Designing a nanobody against a bacterial ferredoxin

How does a binder grip a surface where positive and negative charges sit side by side? The site on this bacterial ferredoxin is mostly helical and mixes lysines and arginines with acidic residues around a small hydrophobic patch. A nanobody has to cover that patch while finding partners for the charges nearby. All structures and outcomes here are computed, with each effect judged by comparing modelled interfaces, and nothing is measured.

The target sequence is: MDNDPFQSLVKKLKIKPGVKHIFLCADQRRAKCCSYEDGMKSWDYLKNRTAELVREEKINVLRTKANCLRFCFKGPIIVIYPDAVWYHSCTPVVIEKILERHIKQGKVVKEYEINLRFLGKK

The starting nanobody is: QVQLQESGGGLVQPGGSLRLSCAASGDIGSFKFTGWYRQAPGHQRELVAVKFSSSSREYTESVKGRFTISRDNARKMVYLQMNSLKPEDTAVYYCNAMVKLRYDDSDDTYFYWGQGTQVTVSS

Predicted structure:
């Protein structure tokens, strides 16, 4: 079994098809969806809490700080792939709900879900 | 390296008040935030109150105006004042903290949890 650098990183990050990946808008040079401070509070919470879930509860989840998700209203904004679910008002309290319900149980947190309409869908 | 110990739980009638305390000890350099979680039987654990290193605080909607989180950094104490208690506030309450360790040169922070204290609101 060769020690391929890509395979080492895939193993370390536990990347598999279907793994949930959380993207949070934060660290923007110009505050658009929320203040810089509010975005970074949410990022710090998300980063540390997901690391704890992976380490202690063996829940496979990835997270990324995005400078901007182009959704510049009622931030911080989260999107989760592959589910393609978008959340508004993602403070640490809301992030904890998302982690406990959506990540652990697969249940969308409806009160913070952004209702999306795709072209050709009802 | 860090330990959190809650106290102040108990039985209280609806409309009553309790003050929870959480003593933090160990190699604490700074708190990134401190918070209180609760878990009722048959329910998901929820974050009810958080206080950041700044003066800002956040509460879940069901406790806004009734609960107040505070922190004494010198004593390393975290408090949750709970007023106008309702039966739906019955839960085990956990103190937590996200901490930068005193002797750690990295930017890493770590979550620590207390053992929990029972709050029961019943007539």
């Amino acid at each position: 079994m060769d020690n391929d650098p890509f395979q080492s990183l895939v193993k370390k990050l536990k990347i598999k098809p279907g793994v949930k990946h959380i993207f949070l808008c934060a660290d923007q040079r110009r505050a658009k969806c929320c203040s810089y401070e509010d975005g970074m509070k949410s990022w710090d919470y998300l980063k540390n809490r997901t690391a704890e879930l992976v380490r202690e509860e063996k829940i496979n989840v990835l997270r990324t700080k995005a400078n901007c998700l182009r959704f510049c209203f009622k931030g911080p904004i989260i999107v989760i792939y592959p589910d393609a679910v978008w959340y508004h008002s993602c403070t640490p309290v809301v992030i904890e709900k998302i982690l406990e319900r959506h990540i652990k149980q697969g249940k969308v947190v409806k009160e913070y879900e952004i209702n999306l309409r795709f072209l050709g869908k009802k | 390296q860090v330990q959190l110990q809650e106290s102040g739980g108990g039985l209280v009638q609806p409309g009553g008040s309790l003050r929870l305390s959480c003593a933090a000890s160990g190699d604490i350099g700074s708190f990134k935030f401190t918070g209180w979680y609760r878990q009722a039987p048959g329910h998901q654990r929820e974050l009810v109150a958080v206080k950041f290193s700044s003066s800002s605080r956040e509460y879940t909607e069901s406790v806004k105006g009734r609960f107040t989180i505070s922190r004494d950094n010198a004593r390393k104490m975290v408090y949750l004042q709970m007023n106008s208690l309702k039966p739906e506030d019955t839960a085990v309450y956990y103190c937590n903290a996200m901490v930068k360790l005193r002797y750690d040169d990295s930017d890493d922070t770590y979550f620590y949890w207390g053992q929990g204290t029972q709050v029961t609101v019943s007539s």

Residues are numbered sequentially along each chain, without an antibody numbering scheme. At the start, the binder's F33, Y37, L47 and F52 gather around the target's Y45, P92 and V93. The binder's K32 forms a salt bridge with the target's D44, while CDR3 lies along the target's N48, R49 and E52. Every mutation is made in the binder and compared with the current lead, initially this starting design.

Q: The binder's E58, in CDR2, hydrogen-bonds to the target's T91 and rests against T91 and V93. What does E58D do?

A: Predicted affinity is much higher, and this mutant becomes the current lead. Aspartate keeps the bond to T91, lies against P92 and V93, and adds a hydrogen bond to the V93 backbone. Elsewhere, the binder's Y37 gains a bond to the target's E96, though the binder's S56 loses one to the target's K41. The shorter side chain probably places its carboxylate better at the start of the target helix, where backbone NH groups tend to be free.

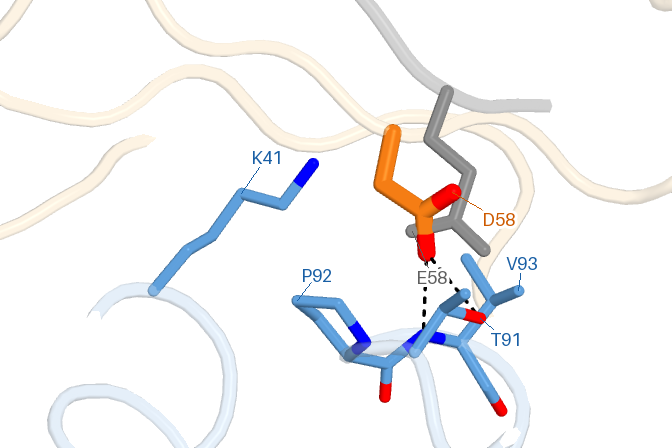
E58D is shown near the target's K41, T91, P92 and V93, with the old side chain gray, the new one orange and target residues blue. Throughout, dashed lines are the polar contacts of just the one model drawn; some don't hold up in repeat predictions, and the text doesn't count them.

Q: Next door, the binder's Y59 only grazes the target's V93. How does Y59E fare?

A: It falls far behind in the prediction and is dropped. The model cannot place the mutant on the target with confidence. So slight a contact does not explain the loss, but the tyrosine may support the binder's own structure beside D58.

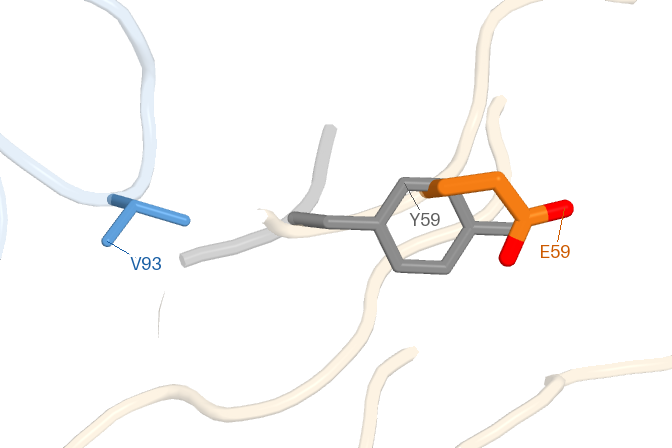
Y59E is shown with the target's V93.

Q: In CDR3, the binder's Y110 lies against the target's R55. What happens with Y110N?

A: The mutation is predicted to impair binding, so tyrosine stays. Asparagine makes no lasting contact with the target, and the binder's Y37 loses its bond to the target's E96. An aromatic ring offers a broad face to arginine's flat, charged end, which a small amide probably cannot match.

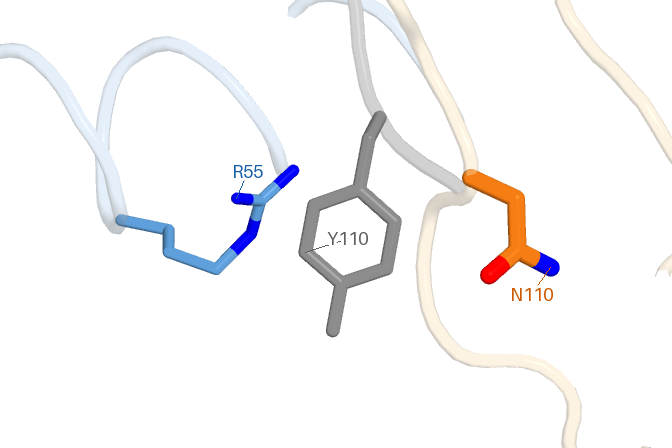
Y110N is shown with the target's R55.

Q: The binder's V50, in CDR2, lightly brushes the target's Y45 and P92. Does V50T make a difference?

A: Predicted affinity is lower, and valine is kept. Threonine just skims the target's V93, and the hydrogen bonds from the binder's Y37 and Q44 to the target's E96 and Q105 disappear. The two side chains have similar shapes, so the likely cost is a hydroxyl placed beside the hydrophobic patch.

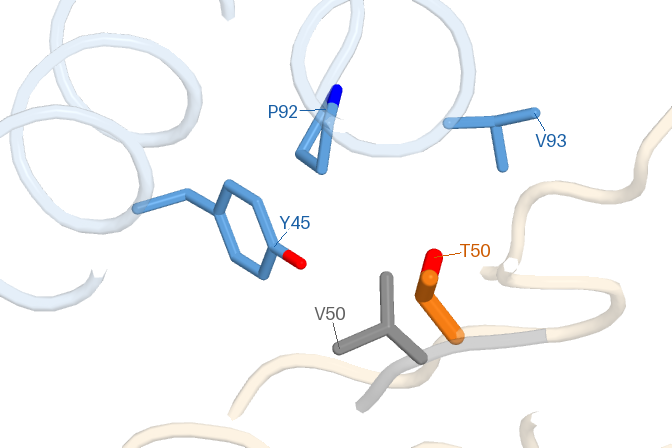
V50T is shown with the target's Y45, P92 and V93.

Q: The binder's D58 bonds to the target's T91 and the V93 backbone, and sits against P92 and V93. What comes of D58W?

A: This mutant comes out far behind in the prediction and is set aside. No reliable binding pose emerges, so there are no new contacts to interpret. Tryptophan's wide double ring may be hard to fit at this spot.

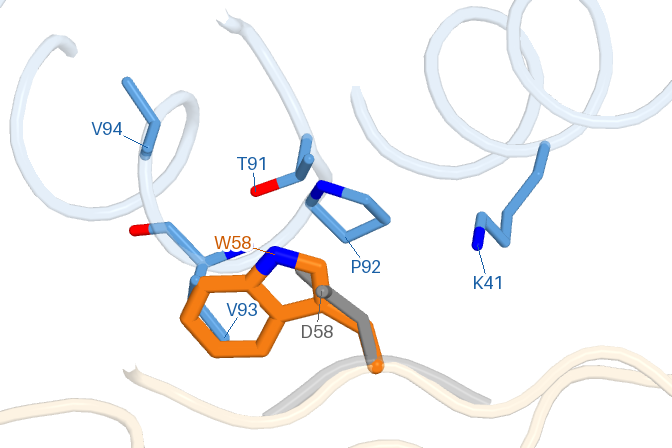
D58W is laid onto the earlier design's pose, near the target's K41, T91, P92, V93 and V94.

Q: What if the binder's Y110, resting on the target's R55, takes the mutation Y110Q?

A: The change is predicted to be harmful and is not kept. Glutamine scarcely reaches R55, and the binder's F33 and F52 lose contact with the target's N48 and Y45, respectively. A longer amide than asparagine still seems a poor substitute for the ring.

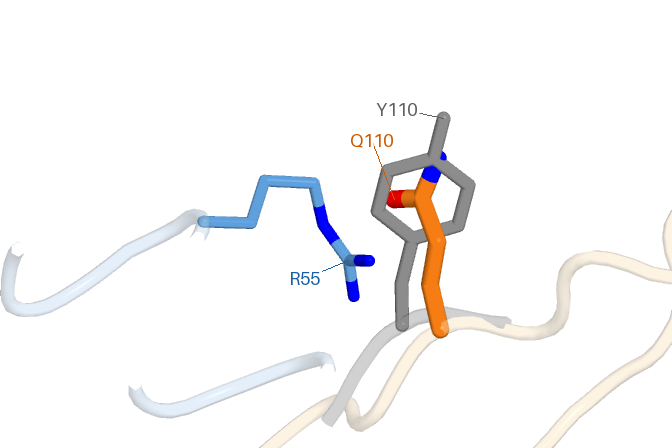
Y110Q is shown with the target's R55.

Q: The binder's I28, in CDR1, has no consistent contact with the target. What is the effect of I28T?

A: Predicted affinity is far lower, and isoleucine stays. The model finds no convincing pose for the complex. Target contacts cannot account for this. Perhaps isoleucine tucks into the nanobody and shapes the loop that carries K32 and F33.

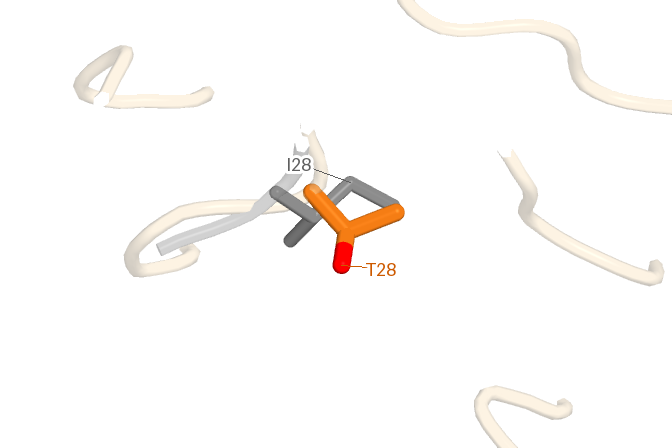
I28T is laid onto the earlier design's pose, with no target residue close enough to be drawn.

Q: Y110L puts an aliphatic side chain where the binder's tyrosine meets the target's R55. How does it compare?

A: It comes out behind in the prediction, leaving the current lead unchanged. Leucine has no stable contact with the target, and the binder's Y37 again loses its bond to the target's E96. With both amides and leucine trailing, hydrophobicity alone seems insufficient, and tyrosine's ring or its reach probably matters.

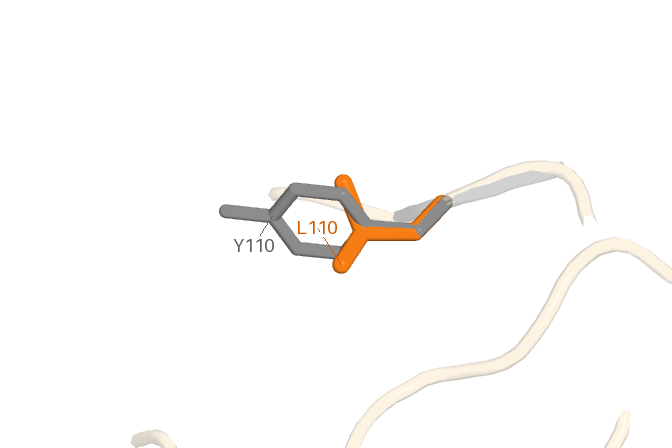
Y110L is shown with the old binder laid onto the new pose, and no target residue is close enough to be drawn.

Q: The binder's F111, also in CDR3, presses against the target's R49 and E52. What does F111R bring?

A: The mutation is predicted to improve binding, and it joins E58D in the current lead. Arginine still lies along R49 and E52 and adds a salt bridge to the target's E96. It also brings a positive charge close to R49, but the nearby glutamates apparently more than offset that repulsion.

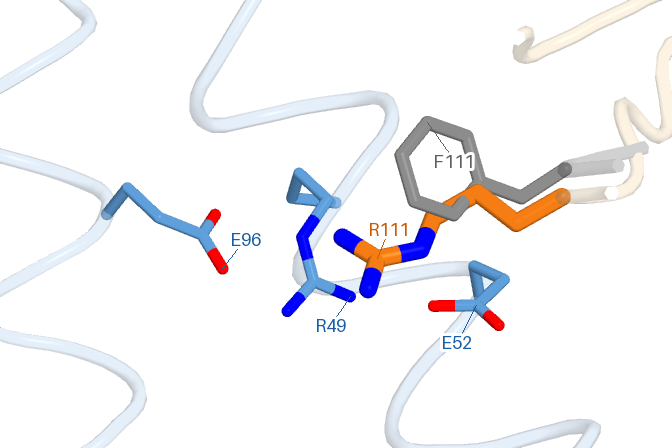
F111R is shown with the target's R49, E52 and E96.

Q: With R111 in place, the binder's D58 still holds the target's T91, P92 and V93. How does D58W fare in this background?

A: Once again it is predicted to be very harmful, and aspartate is retained. The pose is as uncertain as before, which suggests a local problem with tryptophan that the change in CDR3 does not relieve.

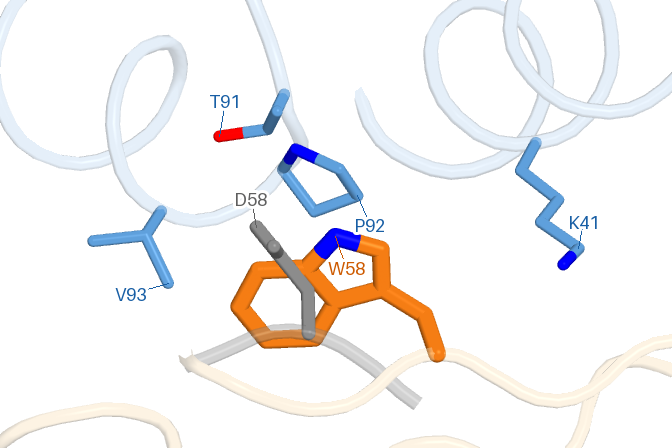
D58W is shown with the target's K41, T91, P92 and V93.

Q: The binder's Y59 makes only glancing contact with the target's V93. What about Y59L?

A: Predicted affinity drops steeply, and the mutant is discarded. It too lacks a trustworthy pose. Since leucine and glutamate both do badly, added charge cannot be the whole explanation. A structural role for the tyrosine fits both results, though the contacts do not establish one.

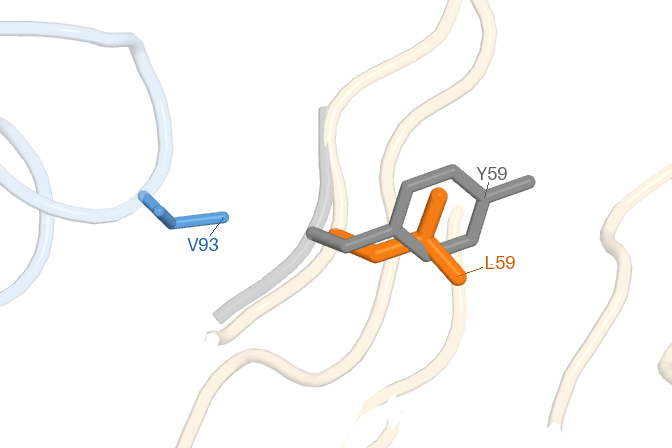
Y59L is shown with the target's V93.

Q: In CDR2, the binder's F52 nestles against the target's K41, Y45 and P92. What follows from F52L?

A: This mutant comes out ahead in the prediction and becomes the current lead. Leucine touches the same residues. Meanwhile, the binder's R111 gains a salt bridge to the target's E52, and the binder's T109 loses its bond to the target's N48. The local contacts do not explain the gain, but a smaller hydrophobic side chain may let the interface settle more comfortably.

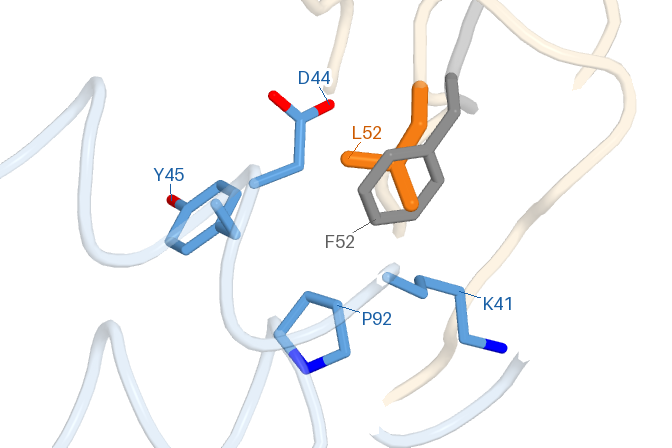
F52L is shown with the target's K41, D44, Y45 and P92.

Q: The binder's F33, in CDR1, spans the target's D44, Y45 and N48. What does the same substitution do here, as F33L?

A: F33L is predicted to impair binding, so phenylalanine stays. Leucine reaches only Y45, and the binder's neighboring K32 loses both its salt bridge to the target's D44 and its contact with N48. The full ring is probably needed to cover this stretch of helix and keep the lysine positioned.

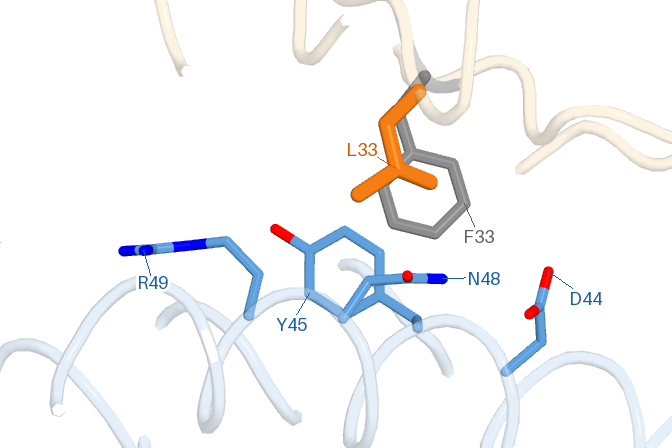
F33L is shown with the target's D44, Y45, N48 and R49.

Q: The binder's D58 is hydrogen-bonded to the target's T91 and the V93 backbone. How does D58Y turn out?

A: It is predicted to be harmless but no better, and the current lead keeps aspartate. Tyrosine gives up the hydrogen bonds and lies against the target's T91 and P92. That packing may compensate for the lost bonds. Charge is therefore not essential here, and tryptophan's trouble seems to lie in its particular size or shape, since another aromatic is tolerated.

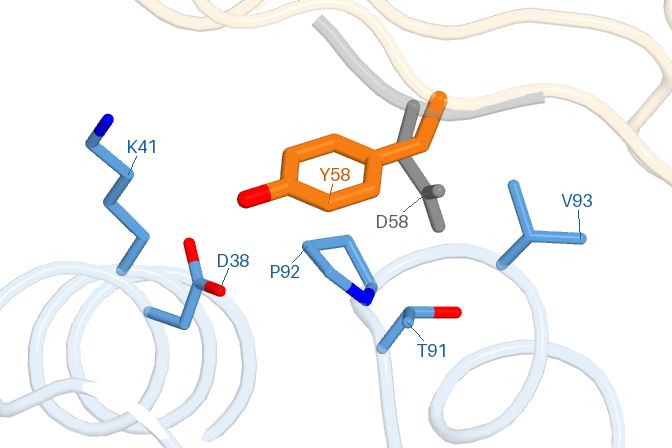
D58Y is shown with the target's D38, K41, T91, P92 and V93.

Q: The binder's R111 lies along the target's R49 and E52 and forms a salt bridge with E52. What is the result of R111Y?

A: The mutant lands far behind in the prediction, and arginine remains. Tyrosine preserves the packing and removes the like charge beside R49, but loses the salt bridge. With phenylalanine also trailing arginine, charge pairing appears to be worth more here than an aromatic surface.

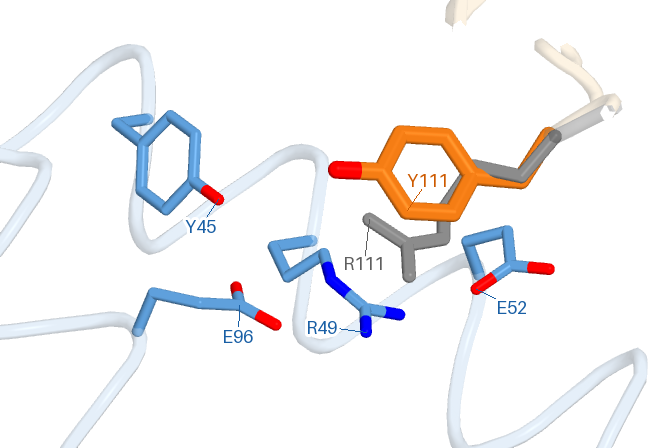
R111Y is shown with the target's Y45, R49, E52 and E96.

Q: The binder's K32, in CDR1, pairs with the target's D44 and touches N48. What does K32R change?

A: Predicted affinity is about the same, so lysine is kept. Arginine still touches N48 and hydrogen-bonds to it, but makes no salt bridge with D44. One polar interaction seems to stand in for the other.

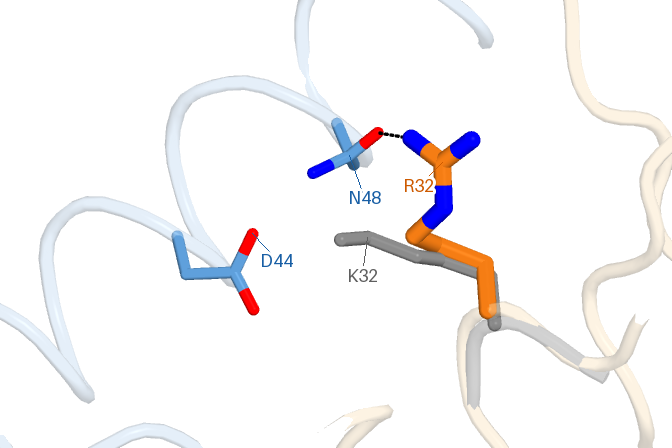
K32R is shown with the target's D44 and N48.

The best design overall carries E58D, F111R and F52L. It comes out far ahead of the start in the prediction, and its interface is modelled with confidence.

Its sequence is: QVQLQESGGGLVQPGGSLRLSCAASGDIGSFKFTGWYRQAPGHQRELVAVKLSSSSRDYTESVKGRFTISRDNARKMVYLQMNSLKPEDTAVYYCNAMVKLRYDDSDDTYRYWGQGTQVTVSS

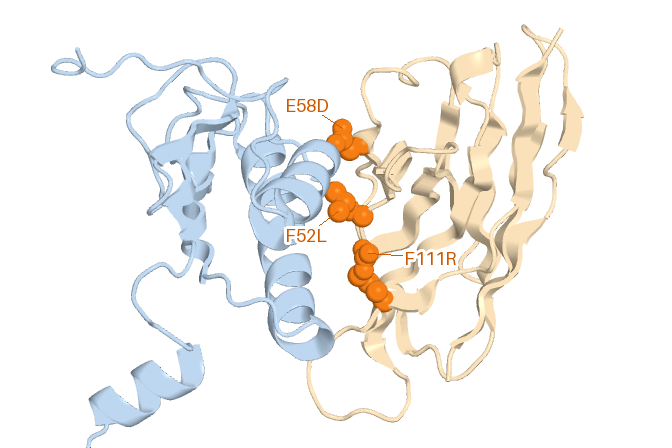
The whole final complex is shown with the target pale blue, the binder pale orange and the side chains that differ from the start as orange spheres.

What does this target want from a binder? Around the target's Y45 and P92, the predictions favor hydrophobic side chains of well-matched size: phenylalanine at binder position 33, leucine at 52 and valine at 50. Beside the target's T91 and V93, they favor aspartate at 58, with tyrosine about equal. At 111 they favor arginine, which can pair with the target's E52 or E96 despite the nearby R49. Position 32 accepts lysine or arginine. Tyrosine is preferred at 110, where it meets the target's R55 in earlier models and E56 in the final one. The binder's Y37, Q44, L47 and D108 also engage the target's E96, Q105, V93 and R55, respectively, though none was varied.

The predictions argue against tryptophan or glutamate at 58, threonine at 50, leucine at 33, amides or leucine at 110, and phenylalanine or tyrosine at 111. They also favor leaving the binder's I28 and Y59 alone: these have little or no contact with the target, yet every replacement tried is predicted to be very harmful.